Target, the ribosome maturation factor RimM from Bacteroidota: MRKEDCYQLGHISRLHGYKGEVVAFFDTDQPQNYYELESVFVDIRGELVPFFIEESATNSKGHFILRFEDVTPEEAERMIGYELYLPLTFLPALDGKKFYFHEVVGFTMIDAEVGEFGTCQEVMDSSAQPLFKVLDGDKEILIPAVDDFIDRIDRDKKKIHLNCPPGLIELYRSGE

Starting antibody Fv: VH: QITLKESGPTLVKPTQTLTLTCTVSGFSRSKSDVHWIRQPPGKALEWLGVIGDSGTSNYNAAFMSRLTITKDNSKNQVVLTMNNMDPVDTATYYCARSRDFHDYFDYWGQGTLVTVSS VL: DIQMTQSPSSLSASVGDRVTITCKASQDIDDFLAWYQQKPGKAPKLLIYDADVRFTGVPDRFSGSGYGTDFTFTISSLQPEDIATYFCQQQFSNPLTFGQGTKLEIK

The two are predicted to dock like this:
Amino acid sequence: MRKEDCYQLGHISRLHGYKGEVVAFFDTDQPQNYYELESVFVDIRGELVPFFIEESATNSKGHFILRFEDVTPEEAERMIGYELYLPLTFLPALDGKKFYFHEVVGFTMIDAEVGEFGTCQEVMDSSAQPLFKVLDGDKEILIPAVDDFIDRIDRDKKKIHLNCPPGLIELYRSGE
Amino acid sequence: QITLKESGPTLVKPTQTLTLTCTVSGFSRSKSDVHWIRQPPGKALEWLGVIGDSGTSNYNAAFMSRLTITKDNSKNQVVLTMNNMDPVDTATYYCARSRDFHDYFDYWGQGTLVTVSS
Amino acid sequence: DIQMTQSPSSLSASVGDRVTITCKASQDIDDFLAWYQQKPGKAPKLLIYDADVRFTGVPDRFSGSGYGTDFTFTISSLQPEDIATYFCQQQFSNPLTFGQGTKLEIK
């Protein structure tokens, strides 16, 4: 498994108990997605190694406590500090106008007035607002990825329908 | 309903072996660990050790050389054996439950005072 | 081993008073801390776990707080039935260890 096909879930922070359990920090706003997690990749010296989760629990504060299959207490101790990864396909599907930035790369961008105007190359994470970076031949067109401009996202056909402000697309097409 | 009850002798002579039994009930719905904890008169609680559902045990290193905790699931019993008793081992002995993965004691036995005297 | 240092060792207060007991761990234990009440001749009773979560059936005058090494247990309005010894216990690693306790008396 390549790291570029995964997202970092978190890391193993310390030992727990006496049966080889570990406390894991999951860097997520949605911990409920992981209560029944059955396996995870562990970064061991740059290589993602799969580990099966025999059983897990959370404390009242959402700290995850994991017991891996076939991992002794001594092996668990050597895992402290290791980073945890999951495949990008594990991310819960989003619907409506919500999307992961990586999800929409390669989508066709369609404006209500202009029609099809390019392909999303990336979503730029700006401190003010995210931006669609749209490639139209050799031109780059930057569109704010804000709810007011997004009409709908067609995930099946890989299209984003927009209602851009008048003249915005033309601004970039004119070389400005 | 989860319950724990300690039973065994209340008086032991120095050098003798103490055997205490914790009879448990109501554990069938979740994995539970059973701990032995003692309290010398007027002093702090001391954790002795634990045994899990699978029979895996772990002991406080201070007592490890003379302490054994065993389990008989058919009788719902957890047994503490402590060798070479000394007057300083005089204490109330408790068994207590924690859920697997959680290291706080939500259920306790009533305790049994064991006196070690000449 | 993680040492739990509890203060004060004894405390006298009047009915209705706010009572505060502190517990310090010898190393960072996150929020893995429990508080117990023990009346003379009785087994301990769990009051608080995970530093600030009340166990089922525990009155809301009992509360806990803290993270890391410094923890506080509070009785907001002391009642006559609260005469007991109170102690903390770290839930972090074996051997599980307890504070020495605070003996609480009513004036």

Binder residues are marked HC (heavy chain) or LC (light chain) and numbered sequentially along each chain; unmarked residues are RimM's. All structures and outcomes here were computed rather than measured, and real binding may differ.

The site was a set of strands edged by two loops, one bearing Y18 and K19, the other S60 and K61. The heavy chain gathered around Y18, paired aspartates with K19 and R67, and laid HC F101 across the strands near A57 and I65. The light chain met R14, S60 and K61.

## Candidate 1: HC 100

The first edit, D to T at HC position 100 in CDR-H3, ranked far worse than the starting design. The aspartate had formed salt bridges with K19 and R67, despite lying near the acidic E21 and E55. With threonine, the complex could not be placed reliably, suggesting that those bridges outweighed any repulsion.

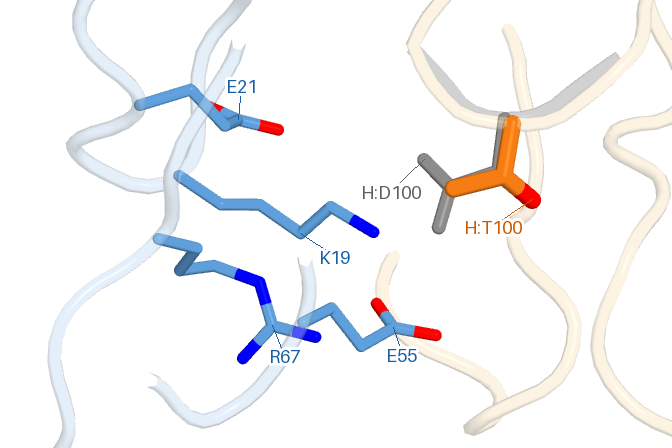
D to T at HC position 100, with the old side chain gray, the new one orange, and target residues K19, E21, E55 and R67 blue. Throughout, dashed lines are the polar contacts of just the one model drawn; the discussion ignores those that don't recur across predictions.

## Candidate 2: LC 92

Changing F to Y at LC position 92, in CDR-L3, left the ranking about level. The ring still lay against R14 and the residue gained hydrogen bonds to it, but these brought no evident benefit, so phenylalanine stayed.

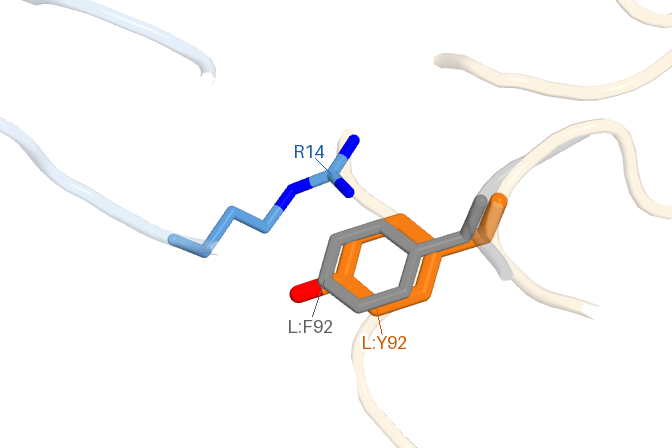
F to Y at LC position 92, beside target R14.

## Candidate 3: LC 30

D to N at LC position 30, in CDR-L1, came out behind in the prediction. Aspartate had formed a salt bridge with R14, whereas the similarly sized amide only grazed it. A new backbone hydrogen bond between LC F92 and R14 apparently did not make up the loss.

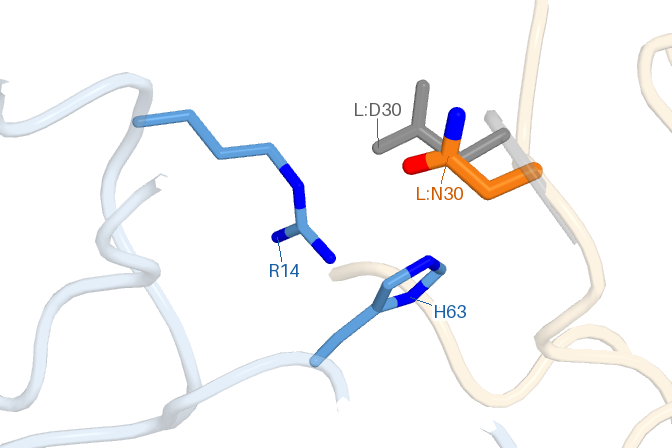
D to N at LC position 30, with target R14 and H63.

## Candidate 4: HC 58 and LC 49

Together, N to V at HC position 58 (CDR-H2) and Y to T at LC position 49 (framework) ranked far worse. The asparagine had rested against Y18, and the tyrosine had just brushed S60. No trustworthy pose emerged, so the contacts could not explain the drop or assign it to either edit.

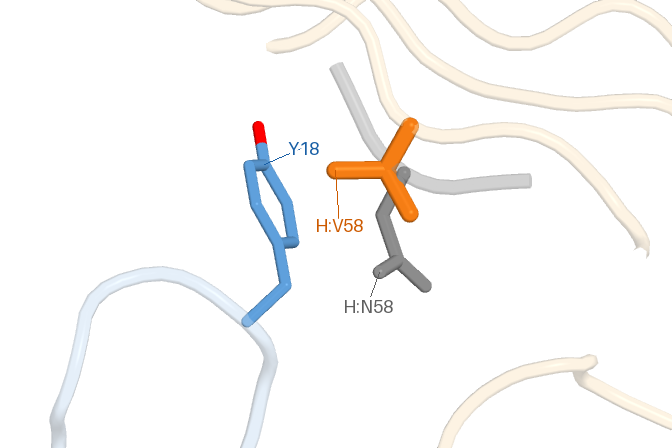
N to V at HC position 58, near target Y18.

## Candidate 5: HC 58 and LC 52

N to F at HC position 58, with D to N at LC position 52 in CDR-L2, had a neutral predicted effect and was not kept. Phenylalanine reached Y18, K19 and P73, and Y18 exchanged several heavy-chain partners, while LC N52 gave up the salt bridge to K61. A gain may have offset a loss, or neither may have mattered much.

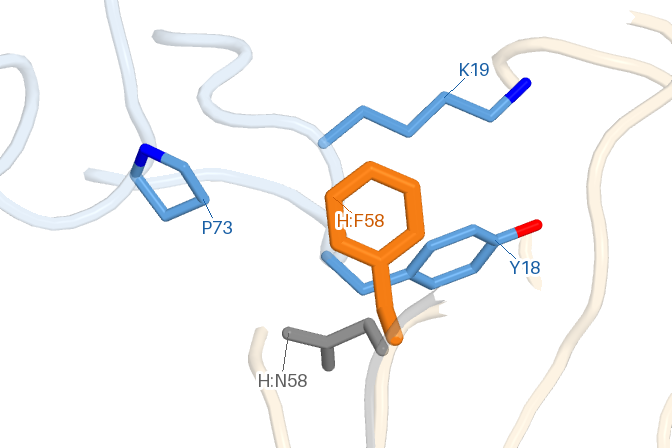
N to F at HC position 58, with target Y18, K19 and P73 and the old binder overlaid on the new pose.

## Candidate 6: HC 56

T to I at HC position 56, in CDR-H2, ranked about the same as the working design. Both branched side chains leaned on Y18, so trading a hydroxyl for more hydrocarbon seemed to matter little. Threonine remained.

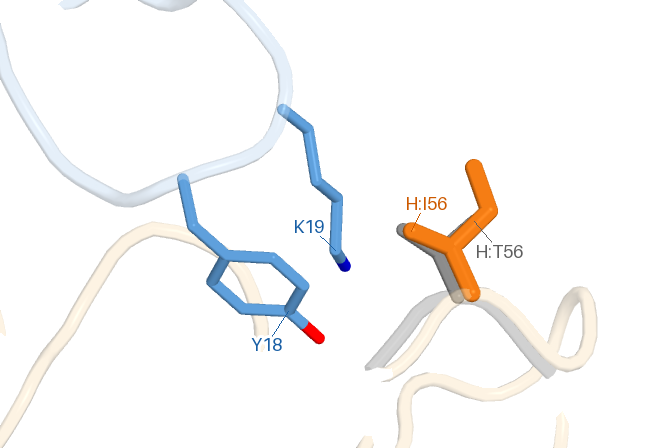
T to I at HC position 56, near target Y18 and K19.

## Candidate 7: HC 33

The predicted effect of D to W at HC position 33, in CDR-H1, was strongly negative. The edit removed a salt bridge to K19 and left no dependable pose. Lost charge, the bulk of the indole, or both could have been responsible.

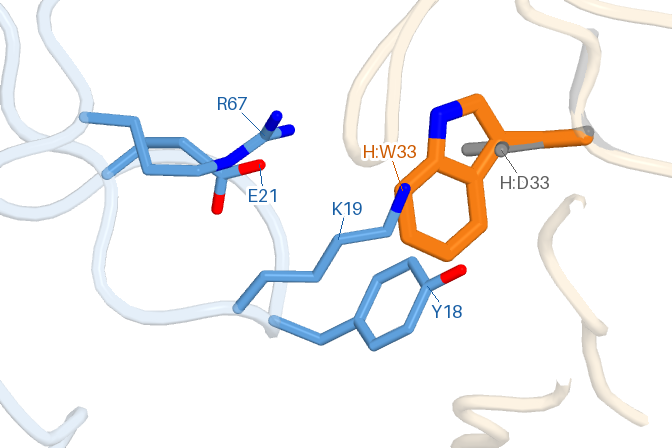
D to W at HC position 33, overlaid on the earlier pose with target Y18, K19, E21 and R67.

## Candidate 8: HC 50

V to Y at HC position 50, in CDR-H2, came out far behind. Valine had packed against Y18; tyrosine touched both Y18 and K19. Y18 gained contacts with HC D33 and HC H35 but lost those with HC G52, HC T56 and HC N58, suggesting that the larger ring displaced it from a better seat.

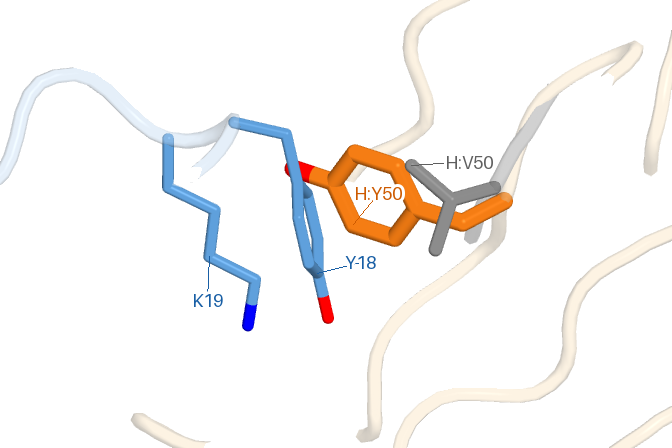
V to Y at HC position 50, with target Y18 and K19 and the old binder overlaid on the new pose.

## Candidate 9: LC 30 and LC 94

Pairing D to T at LC position 30 with N to I at LC position 94, in CDR-L3, ranked worse. Threonine lost the R14 salt bridge, and isoleucine only skimmed G17 and Y18. The hydrogen bond from HC D103 to H16 also disappeared. Little seemed to replace these polar contacts, though neither edit was tested alone.

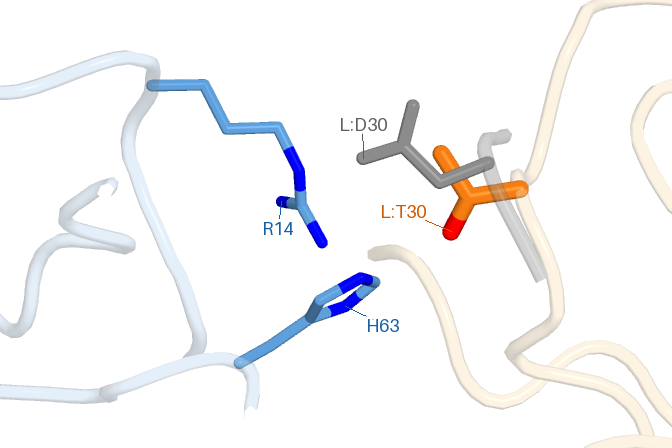
D to T at LC position 30, with target R14 and H63.

## Candidate 10: HC 52

G to L at HC position 52, in CDR-H2, had a large negative predicted effect. Leucine packed against Y18 and K19, but glycine's backbone hydrogen bond to Y18 was gone, as was the packing from HC T56. As at HC position 50, added bulk probably disturbed the fit around Y18.

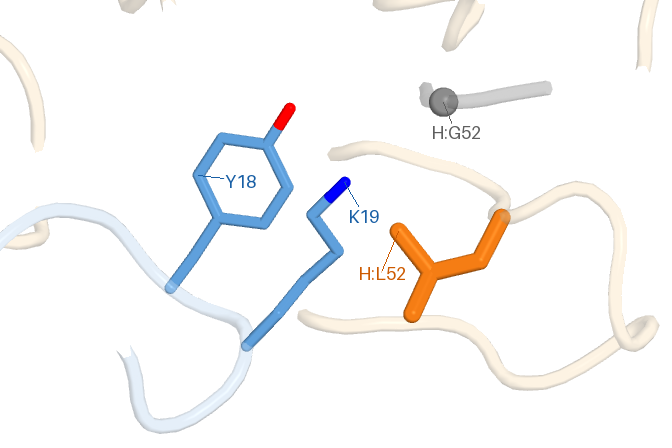
G to L at HC position 52, beside target Y18 and K19.

## Candidate 11: LC 92

F to L at LC position 92 came out ahead and became the working design. Leucine kept the packing against R14 and added a main-chain hydrogen bond with G17, while LC D28 gained a salt bridge to R14. The smaller side chain may have let the light chain settle differently. The gain came despite losing heavy-chain hydrogen bonds to H16 and the bridge between LC D31 and K61.

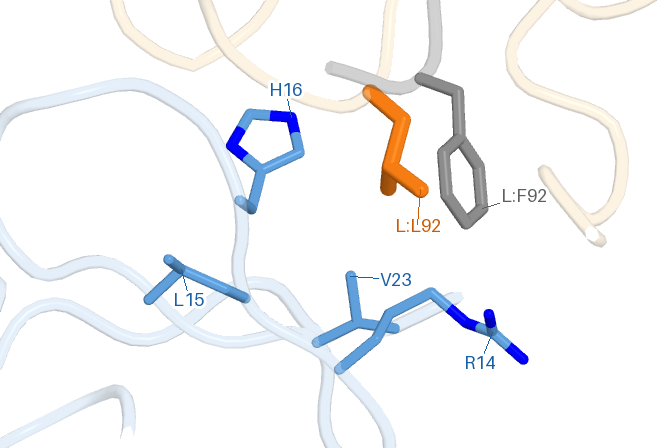
F to L at LC position 92, among target R14, L15, H16 and V23.

## Candidate 12: HC 103

D to N at HC position 103, in CDR-H3, made no appreciable difference to the ranking and was not carried forward. Aspartate by now made only glancing contact with H16 and G17, as did asparagine, so the charge appeared dispensable.

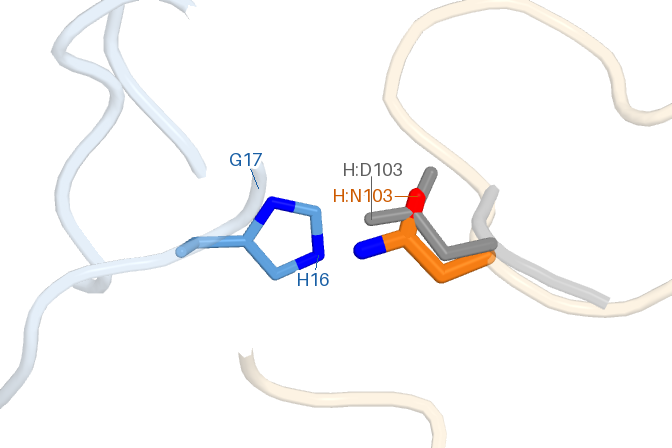
D to N at HC position 103, near target H16 and G17.

## Candidate 13: LC 30 and LC 93

D to I at LC position 30, combined with S to L at LC position 93 in CDR-L3, ranked better, and both entered the working design. Isoleucine gave up the R14 salt bridge but packed against R14 and V23. Leucine lay on L15 and H16, where serine had hardly reached the target, and backbone hydrogen bonds formed elsewhere to H16, G17 and Y18.

Nonpolar packing may have replaced the bridge in a way that asparagine and threonine had not. Alternatively, LC L93 may have supplied the gain, since the edits were never separated.

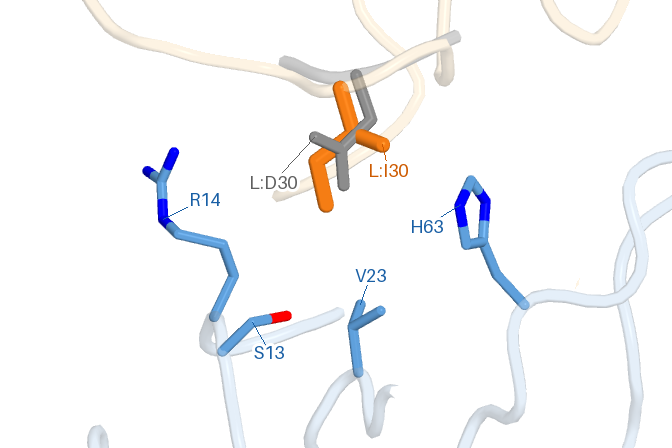
D to I at LC position 30, with target S13, R14, V23 and H63.

## Candidate 14: HC 31

With K to R at HC position 31, in CDR-H1, the prediction was essentially unchanged, and lysine stayed. Either residue bridged to E55 while sitting near the like-charged R67, presumably preserving the balance of attraction and repulsion.

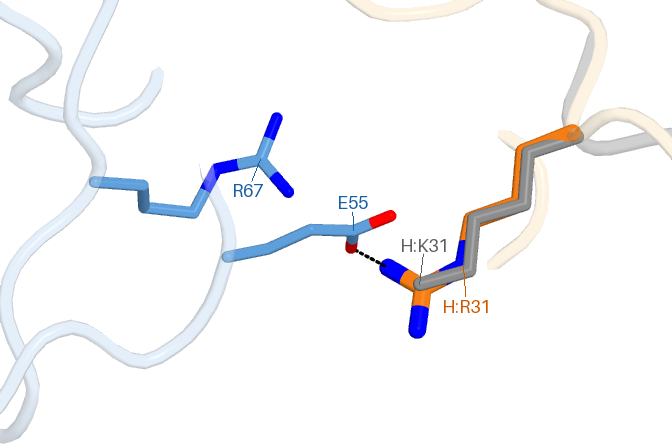
K to R at HC position 31, with target E55 and R67.

## Candidate 15: HC 58 and LC 91

N to A at HC position 58 plus Q to D at LC position 91, in CDR-L3, fell behind the working design. Alanine still contacted Y18, and aspartate, like glutamine, scarcely met H16. Packing was lost between LC D31 and K61 and between LC F32 and N59, but the contacts did not clearly implicate either edit.

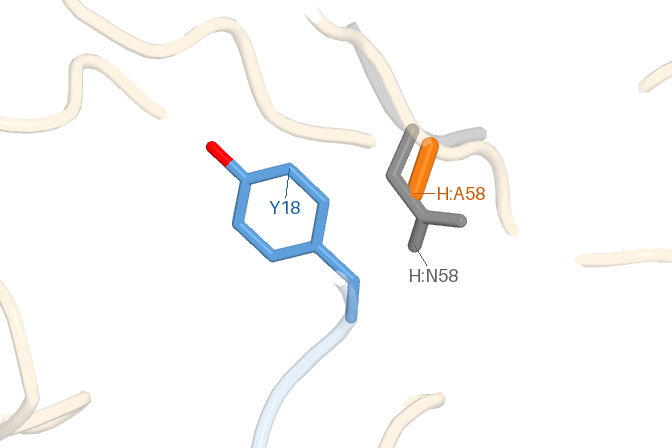
N to A at HC position 58, beside target Y18.

## Candidate 16: LC 50

The predicted effect of D to T at LC position 50, in CDR-L2, was negative. Aspartate had hydrogen-bonded to S60, including its backbone, and made a backbone hydrogen bond with K61. Threonine retained only the packing against N59, probably because a hydroxyl could not reproduce the carboxylate's network.

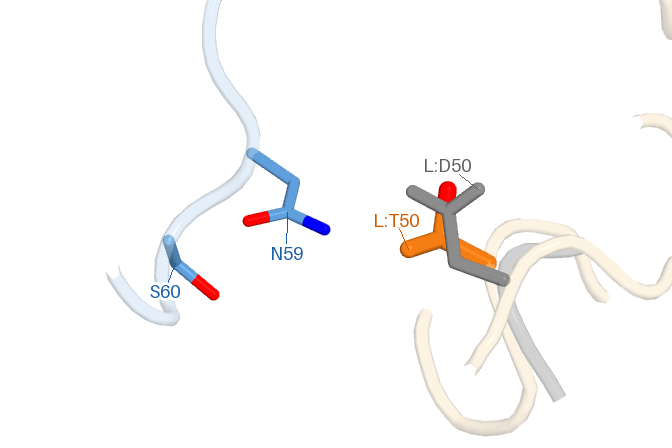
D to T at LC position 50, with target N59 and S60.

## The resulting design

The best design was candidate 13: VH: QITLKESGPTLVKPTQTLTLTCTVSGFSRSKSDVHWIRQPPGKALEWLGVIGDSGTSNYNAAFMSRLTITKDNSKNQVVLTMNNMDPVDTATYYCARSRDFHDYFDYWGQGTLVTVSS VL: DIQMTQSPSSLSASVGDRVTITCKASQDIIDFLAWYQQKPGKAPKLLIYDADVRFTGVPDRFSGSGYGTDFTFTISSLQPEDIATYFCQQQLLNPLTFGQGTKLEIK

It carried D to I at LC position 30, F to L at LC position 92 and S to L at LC position 93. It ranked far better than the start, with a confidently predicted interface.

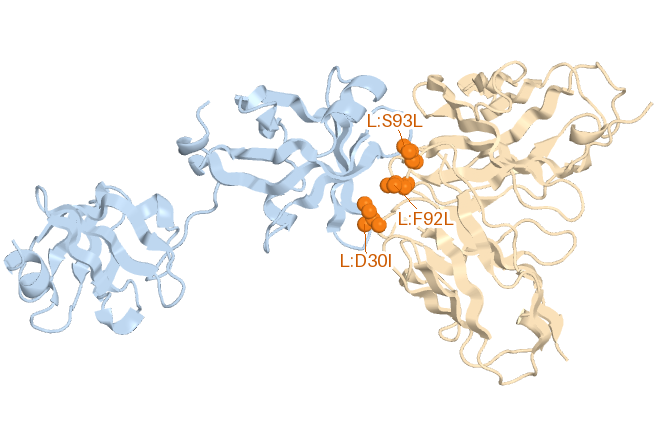
The final complex, with RimM pale blue, the binder pale orange and the changed side chains as orange spheres.

## What the predictions favored

On the heavy chain, the predictions favored aspartates at HC positions 33 and 100, facing K19 and, for the latter, R67. Around Y18 they preferred the compact HC V50 and HC G52. HC F101 covered a broad patch of the strands, although no edit tested it.

On the light chain, they favored aspartate at LC position 50 for hydrogen bonding to the S60 loop, and aliphatic side chains along R14 to H16 and V23. Leucine at LC position 92 helped on its own; LC I30 and LC L93 were supported only as a pair.

The edits to avoid were those that removed these key aspartates, crowded Y18 from HC position 50 or 52, or put a small neutral polar residue at LC position 30. Extra contacts alone did not ensure a better ranking, especially when they displaced existing ones.